Mutating an antibody Fv against a Nitrososphaerota eL8-family protein

The starting design was an antibody Fv set against the helices and an exposed strand of a ribosomal protein eL8/eL30/eS12/Gadd45 domain-containing protein from Nitrososphaerota. All structures and effects on binding were computed, not measured.

Target: MAKLLEKTLKDAIKENNHVIGTKQVMSSIKSSKLVIISKSIPSSTIQQIEDNTKKENIPLLHFEGTSIMLGKLCGLQFRVSTISLKSLSNTNIQAILKESETK

Starting design: VH: QVQLVQSGAEVKKPGSSVKVSCKASGGTFTNFDIHWVRQAPGQGLEWIGRISGYSGTINYNQKFKGRATITADKSTSTAYMELSSLRSEDTAVYYCARESHFAPGNLDYWGQGTLVTVSS VL: QIQLTQSPSSLSASVGDRVTITCSASSSVSSSYWYQQKPGKAPKAWIYYTFLLQSGVPSRFSGSGSGTDYTLTISSLQPEDFATYYCQQLSGLSVTFGGGTKVEIK

This is the structural model for those sequences.
Amino acid sequence: MAKLLEKTLKDAIKENNHVIGTKQVMSSIKSSKLVIISKSIPSSTIQQIEDNTKKENIPLLHFEGTSIMLGKLCGLQFRVSTISLKSLSNTNIQAILKESETK
Amino acid sequence: QVQLVQSGAEVKKPGSSVKVSCKASGGTFTNFDIHWVRQAPGQGLEWIGRISGYSGTINYNQKFKGRATITADKSTSTAYMELSSLRSEDTAVYYCARESHFAPGNLDYWGQGTLVTVSS
Amino acid sequence: QIQLTQSPSSLSASVGDRVTITCSASSSVSSSYWYQQKPGKAPKAWIYYTFLLQSGVPSRFSGSGSGTDYTLTISSLQPEDFATYYCQQLSGLSVTFGGGTKVEIK
Repeated sequence: MAKLLEKTLKDAIKENNHVIGTKQVMSSIKSSKLVIISKSIPSSTIQQIEDNTKKENIPLLHFEGTSIMLGKLCGLQFRVSTISLKSLSNTNIQAILKESETK
Repeated sequence: QVQLVQSGAEVKKPGSSVKVSCKASGGTFTNFDIHWVRQAPGQGLEWIGRISGYSGTINYNQKFKGRATITADKSTSTAYMELSSLRSEDTAVYYCARESHFAPGNLDYWGQGTLVTVSS
Repeated sequence: QIQLTQSPSSLSASVGDRVTITCSASSSVSSSYWYQQKPGKAPKAWIYYTFLLQSGVPSRFSGSGSGTDYTLTISSLQPEDFATYYCQQLSGLSVTFGGGTKVEIK
């Protein structure tokens, strides 16, 4: 269970510091501090997100789970395929990415 | 810490193939993009291609398309690069490297390199 | 396909000299990345996002640039800076390296 990621996602949603949806995330990517994608999106879409995050110097977390699982982690009653966080410190980003690497 | 450990040096004849392995440890392979880069003696770095550990998607340097095959085995956290129809100019040290998720584009961890010598 | 022209290809300088290495891309890119390589060793990440130093890189190193032209600068060359430096650029998911700059100490 990704404790730091879950807390961060729930806090961001509560504070309205997020964008949900692949198209919406990509159109607002310059304001993103971290982009998170689930395994439920097609490989070609993953490549587009990877290309855009690299162009804009935005960290990308590959969530190990489905859009249903990511939605649950966000505390939402619907699937989340892609979500961006708009306000997050570099220290917290590094901690979240380190957490995902050790599981 | 993430470590990338590559297979040992190889001596090959022209026309044959070589397959180099790169095992990731200290992290989950599905969170890595693995790049392959080679360096001929006294020469610079040359990018061969990449594979996403997450999606399995592969991109090649056009120069190597048709000769290079990049694969991965998620169950063993190992990436592979196979180069076919070897020529003497393919003699090089072959590196694998991880792309940073915090700073995409940055190749922040490198394997120790694998010397492949192609000689008759 | 992005082509990178890195110059000079080699240089010799004295300890304490200011050294500047340039990397020019054939089309505009968003950032540059730099690697240090010592003989017999794998490259090390050195500078990312044009100007950010990798952990452990001395503050005498700096990076700058935008568009097509990027630089790595060593403000006061030290003996341990003897190495070859490579720039790197991205074109989508593809990677290109510059030809390298070998820095030798007089």

Binder residues are marked HC (heavy chain) or LC (light chain) and numbered sequentially along each chain; unmarked residues belong to the target. Initially, CDR-H2 lay over Ile46 and Gln47, while CDR-H3 placed HC Phe102 among Pro59, Ile93 and Leu97 and paired HC Glu99 with Lys54. The light chain sat near Lys54, Lys55 and Asn57. Each mutant was made from, and compared with, the best design so far.

HC T57R replaced a CDR-H2 threonine that rested on Gln47. It was predicted to be very helpful and was kept. The arginine retained that contact and formed a salt bridge with Asp51. The binder also shifted, bringing HC Asp33 away from Glu50 to pair with Lys54 and letting HC Ser52 hydrogen-bond to Glu50. The gain may have owed more to this reseating than to the arginine's own bridge.

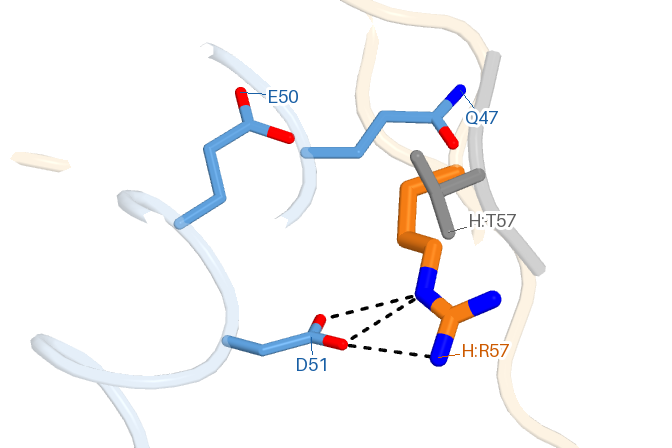
HC T57R near Gln47, Glu50 and Asp51, with the old binder overlaid on the new pose (old side chain gray, new orange, target blue). Dashes in these pictures mark polar contacts in a single prediction; a bond that most other predictions lack is treated as absent in the text.

HC H101V and HC F102H together changed CDR-H3. The histidine had hydrogen-bonded to His62 and the Leu60 backbone, and the phenylalanine had nestled among Leu34, Leu60, Leu61, Ile96 and Leu97. The pair was predicted to be very harmful and was dropped. No reliable binding arrangement emerged, so neither mutation could be singled out.

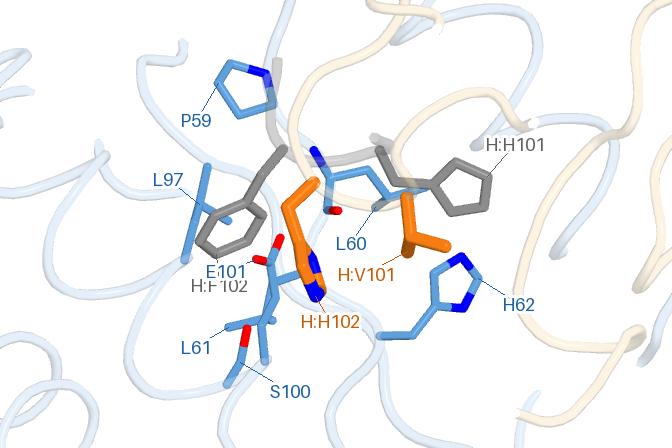
HC H101V and HC F102H with Leu60, Leu61, His62 and Leu97.

The next mutant combined HC R98L, at an arginine then lacking a stable target contact, with LC L93N, at a leucine lying against Asp51 and Lys55. Predicted to be very harmful, it was discarded. The asparagine hydrogen-bonded to Asp51, while HC Leu98 remained unengaged. Lost light-chain packing or weaker support at the base of CDR-H3 could have been responsible.

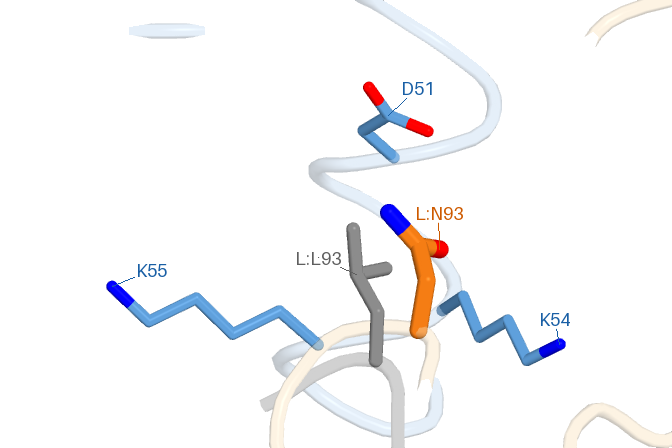
LC L93N beside Asp51, Lys54 and Lys55.

HC F102L shrank the side chain in the hydrophobic patch around Leu60, Leu61 and Leu97. This was predicted to be helpful and was carried forward. The leucine kept those contacts but no longer reached Leu34 or Ile96. Fewer contacts do not explain a gain, though a branched side chain may have fitted more comfortably than a ring.

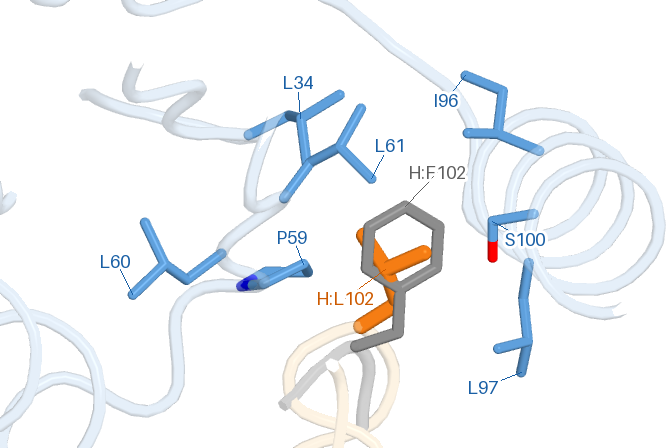
HC F102L among Leu34, Leu60, Leu61, Ile96 and Leu97.

HC S52N enlarged a CDR-H2 serine that hydrogen-bonded to Glu50. The predicted effect was very harmful, so serine stayed. Asparagine still bonded to Glu50, but HC Ser55 lost its backbone bond to Gln47 and LC Leu93 left Lys55. The larger amide probably nudged its neighbours out of position.

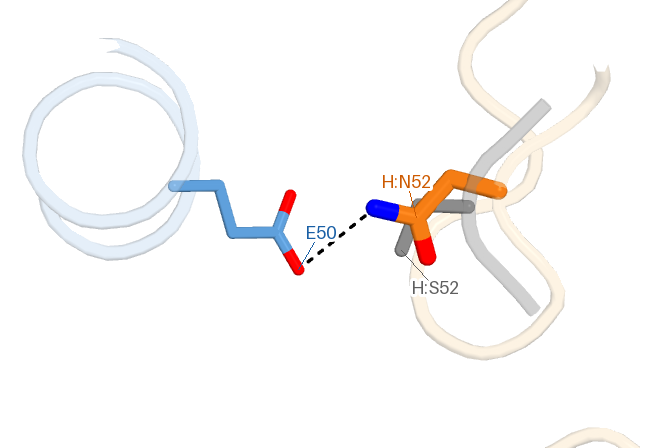
HC S52N next to Glu50.

Nearby, HC S55H replaced a serine that hydrogen-bonded to Glu50 and, through its backbone, to Gln47. It too was predicted to be very harmful and was dropped. Histidine kept a bond to Glu50 and pressed against Ile46, Gln47 and Glu50, but the backbone bond disappeared. This turn apparently needed a small residue to sit close to the helix.

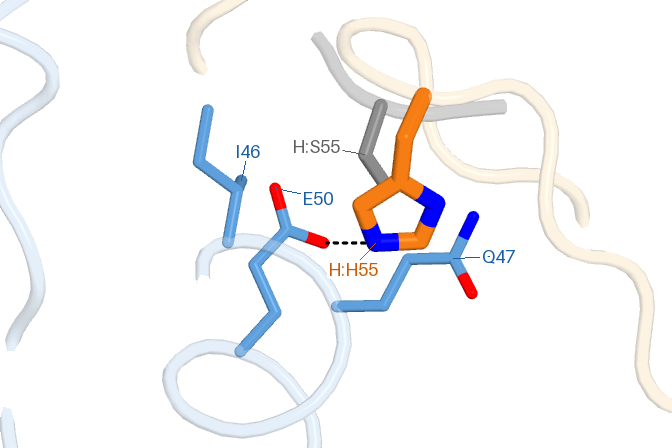
HC S55H with Ile46, Gln47 and Glu50.

In CDR-H1, HC F32R replaced a phenylalanine that only grazed Glu101. The mutation was predicted to be very harmful and was not kept. Arginine formed a salt bridge with Glu101, but HC His101 also turned to Glu101, abandoning Leu60 and His62. The new charge pair seemingly came at the cost of a more valuable hold on the strand.

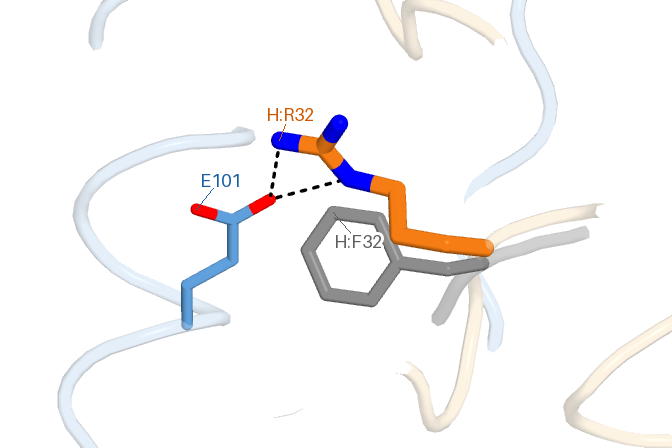
HC F32R beside Glu101.

HC R57G removed the side chain that lay on Gln47 and paired with Asp51. It was predicted to be harmless, but without a gain the arginine stayed. Glycine hardly reached Gln47, and HC Arg50 moved away from the like-charged Lys54. Either the Asp51 bridge contributed little in this pose, or reduced repulsion offset its loss.

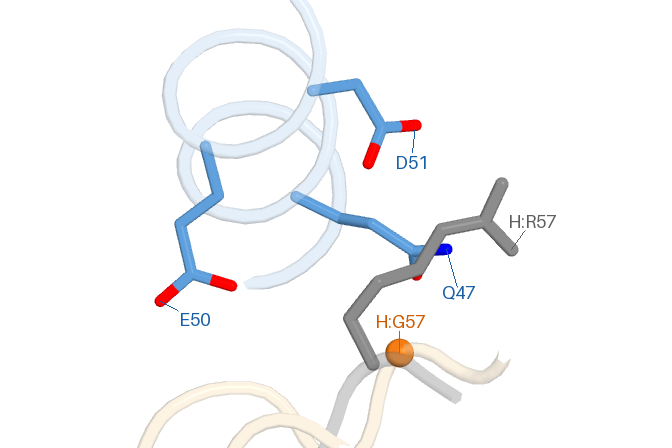
HC R57G near Gln47, Glu50 and Asp51.

HC R98P and HC L102K replaced an arginine that by now paired with Glu101 and the leucine touching Leu60, Leu61 and Leu97. Together they were predicted to be very harmful and were rejected. Proline made no lasting contact, while lysine kept Leu97 but left the strand for Ser100 and Glu101. A charge probably suited the hydrophobic patch poorly, and proline may also have distorted the loop.

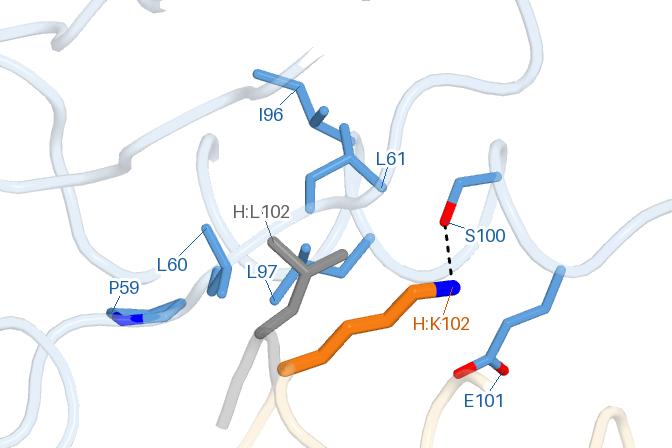
HC L102K with Leu60, Leu61, Leu97, Ser100 and Glu101.

HC E99Y and HC P104H altered the glutamate paired with Lys54 and the proline resting on Asn57, Ile58 and Pro59. This combination was predicted to be very harmful, and neither was retained. Tyrosine found no steady partner, histidine lay against Lys54 and Pro59, and the binder shifted, detaching HC His101 from Leu60 and His62. Losing either the salt bridge or proline's rigidity could have unsettled the loop.

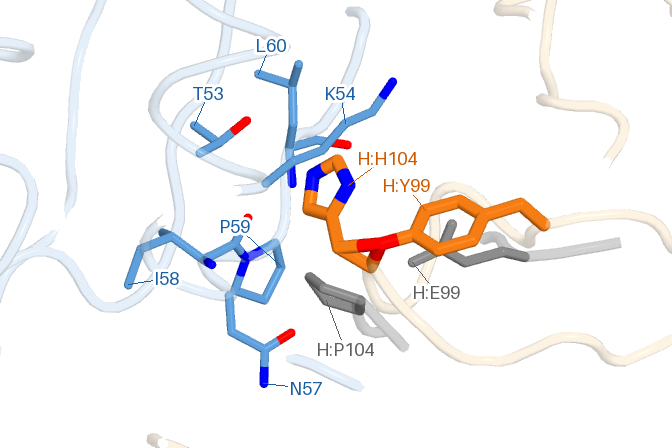
HC E99Y and HC P104H near Lys54, Asn57, Ile58 and Pro59.

HC H101I changed only the histidine that lay against Leu60 and His62 and hydrogen-bonded to both. Isoleucine was predicted to be very harmful and was dropped. It touched Glu101 instead, and HC Leu102 lost Leu61. Even the backbone bond to Leu60 vanished, suggesting that the histidine side chain had helped position the main chain.

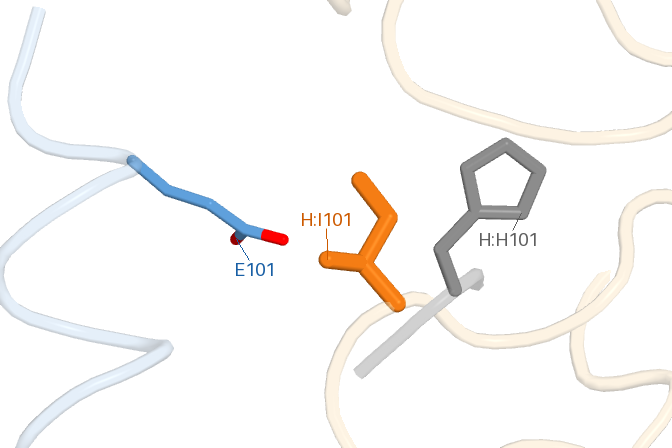
HC H101I beside Glu101, with the old binder overlaid on the new pose.

HC H101R swapped the same partner of Leu60 and His62 for a long, charged residue. The mutation was predicted to be harmful, so histidine remained. Arginine bonded to Ser100 and the Leu97 backbone and paired with Glu101, while HC Leu102 again lost Leu61. These helix contacts seemed to compensate only partly for leaving the strand.

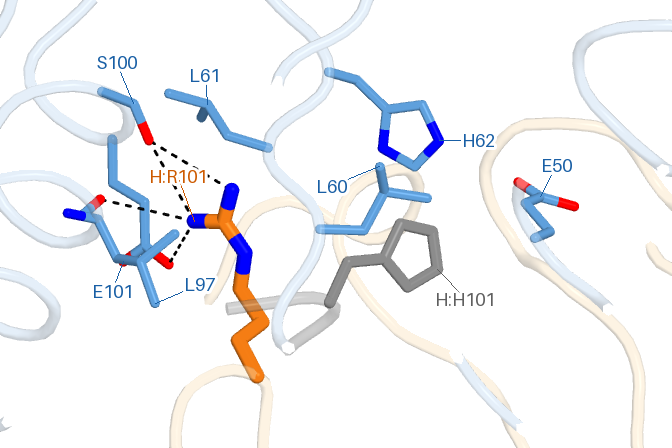
HC H101R with Leu60, His62, Leu97, Ser100 and Glu101.

HC D33E and HC A103L lengthened an aspartate paired with Lys54 and an alanine that just brushed Gln94. Predicted to be helpful as a pair, both joined the best design so far. Glutamate kept the salt bridge despite approaching the like-charged Glu50, leucine settled on Leu97, and LC Tyr48 gained a hydrogen bond to Gln94. Added hydrophobic burial and a longer reach to Lys54 were both plausible causes, but neither was tested alone.

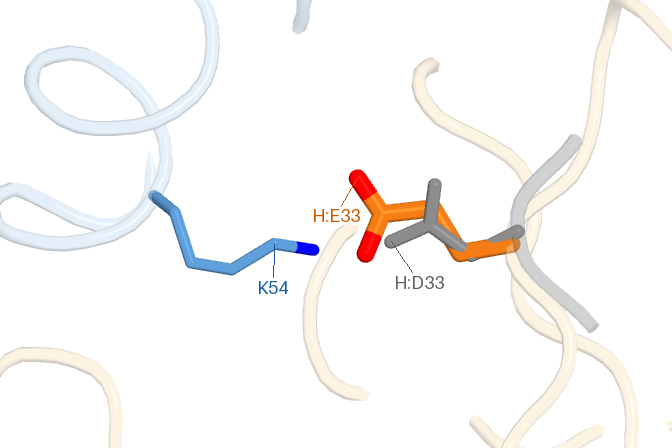
HC D33E next to Lys54.

In CDR-L1, LC S31G trimmed a serine at the fringe of Asn57. The change was predicted to be neutral and was not adopted. Glycine made no consistent contact, suggesting that the serine had contributed little.

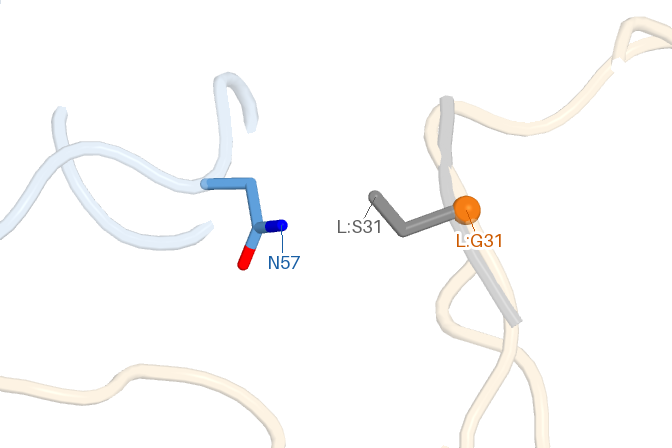
LC S31G near Asn57.

LC S31I put a bulkier residue in place of that same serine skimming Asn57. It was likewise predicted to be harmless, and serine stayed. Isoleucine did rest against Asn57, but covering a polar residue at the rim probably offered little.

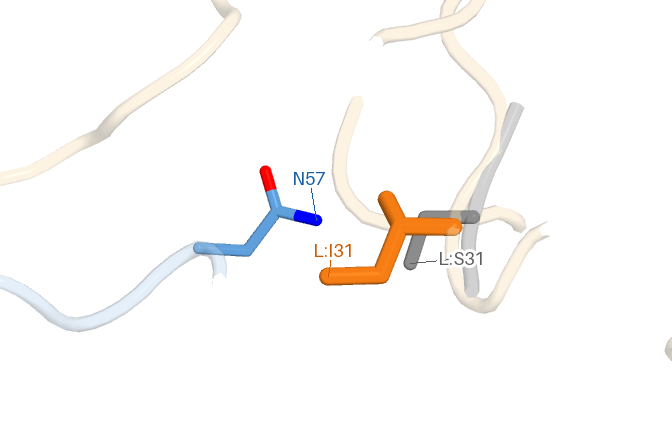
LC S31I near Asn57.

HC S100L replaced a CDR-H3 serine that scarcely reached Leu97. This mutation was predicted to be helpful and was kept. The leucine lay against Leu97, and HC Leu103 gained contact with Gln94. The loop probably now buried more of the helix's nonpolar face.

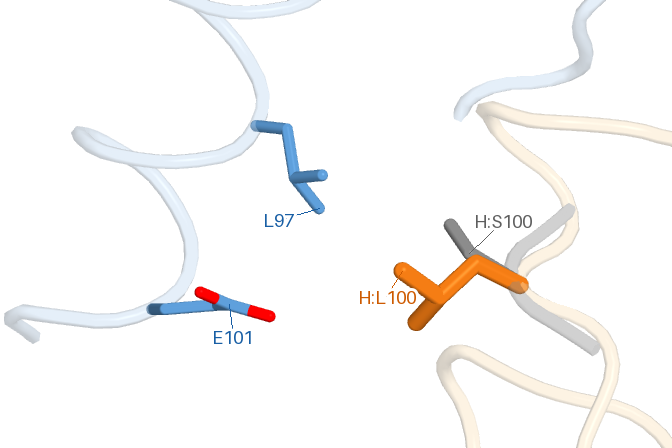
HC S100L with Leu97 and Glu101.

In CDR-L3, LC G92R added a side chain where glycine had lightly touched Lys54 and Lys55. Its predicted effect was neutral, and it was left out. Arginine sat near the like-charged Lys55, where solvent may have softened the repulsion.

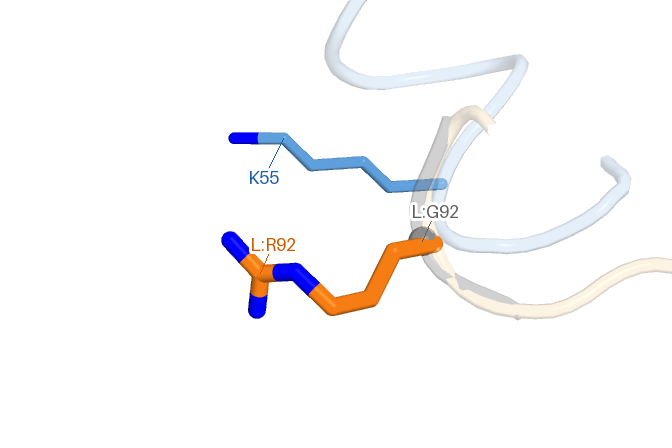
LC G92R beside Lys55.

The best design overall carried HC D33E, HC T57R, HC S100L, HC F102L and HC A103L. It had a confidently modelled interface and was predicted to bind far better than the start.

Final design: VH: QVQLVQSGAEVKKPGSSVKVSCKASGGTFTNFEIHWVRQAPGQGLEWIGRISGYSGRINYNQKFKGRATITADKSTSTAYMELSSLRSEDTAVYYCARELHLLPGNLDYWGQGTLVTVSS VL: QIQLTQSPSSLSASVGDRVTITCSASSSVSSSYWYQQKPGKAPKAWIYYTFLLQSGVPSRFSGSGSGTDYTLTISSLQPEDFATYYCQQLSGLSVTFGGGTKVEIK

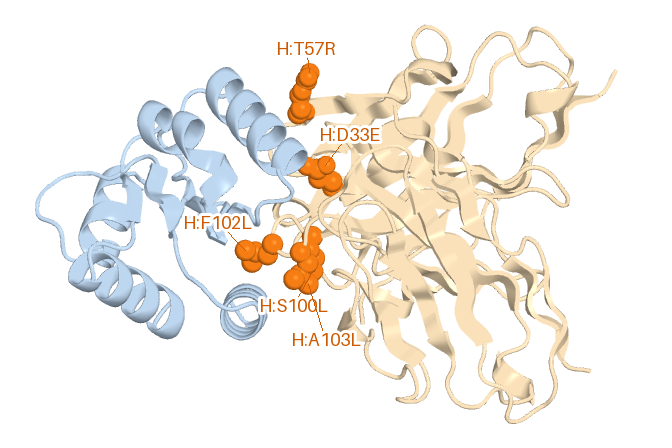
The final complex, with the target pale blue, the binder pale orange and side chains that differ from the start as orange spheres.

Overall, the predictions favored a CDR-H3 that joined the target's strand to its Leu97 helix. That meant histidine at HC 101 to hold Leu60 and His62, leucine at HC 102 against Leu60, Leu61 and Leu97, and further nonpolar cover from HC Leu100 and possibly HC Leu103. On the polar side, they favored small serines at HC 52 and HC 55 beside Glu50. The preferred designs also kept acids at HC 33 and HC 99 facing Lys54, along with HC Arg98, HC Pro104 and LC Leu93, although these were only changed in pairs. Arginine was preferred to threonine at HC 57, yet glycine later served about as well, and LC 31 and LC 92 were tolerant. The predictions argued against crowding the CDR-H2 serine positions, and against drawing CDR-H3 off the strand toward Glu101, even for a new salt bridge.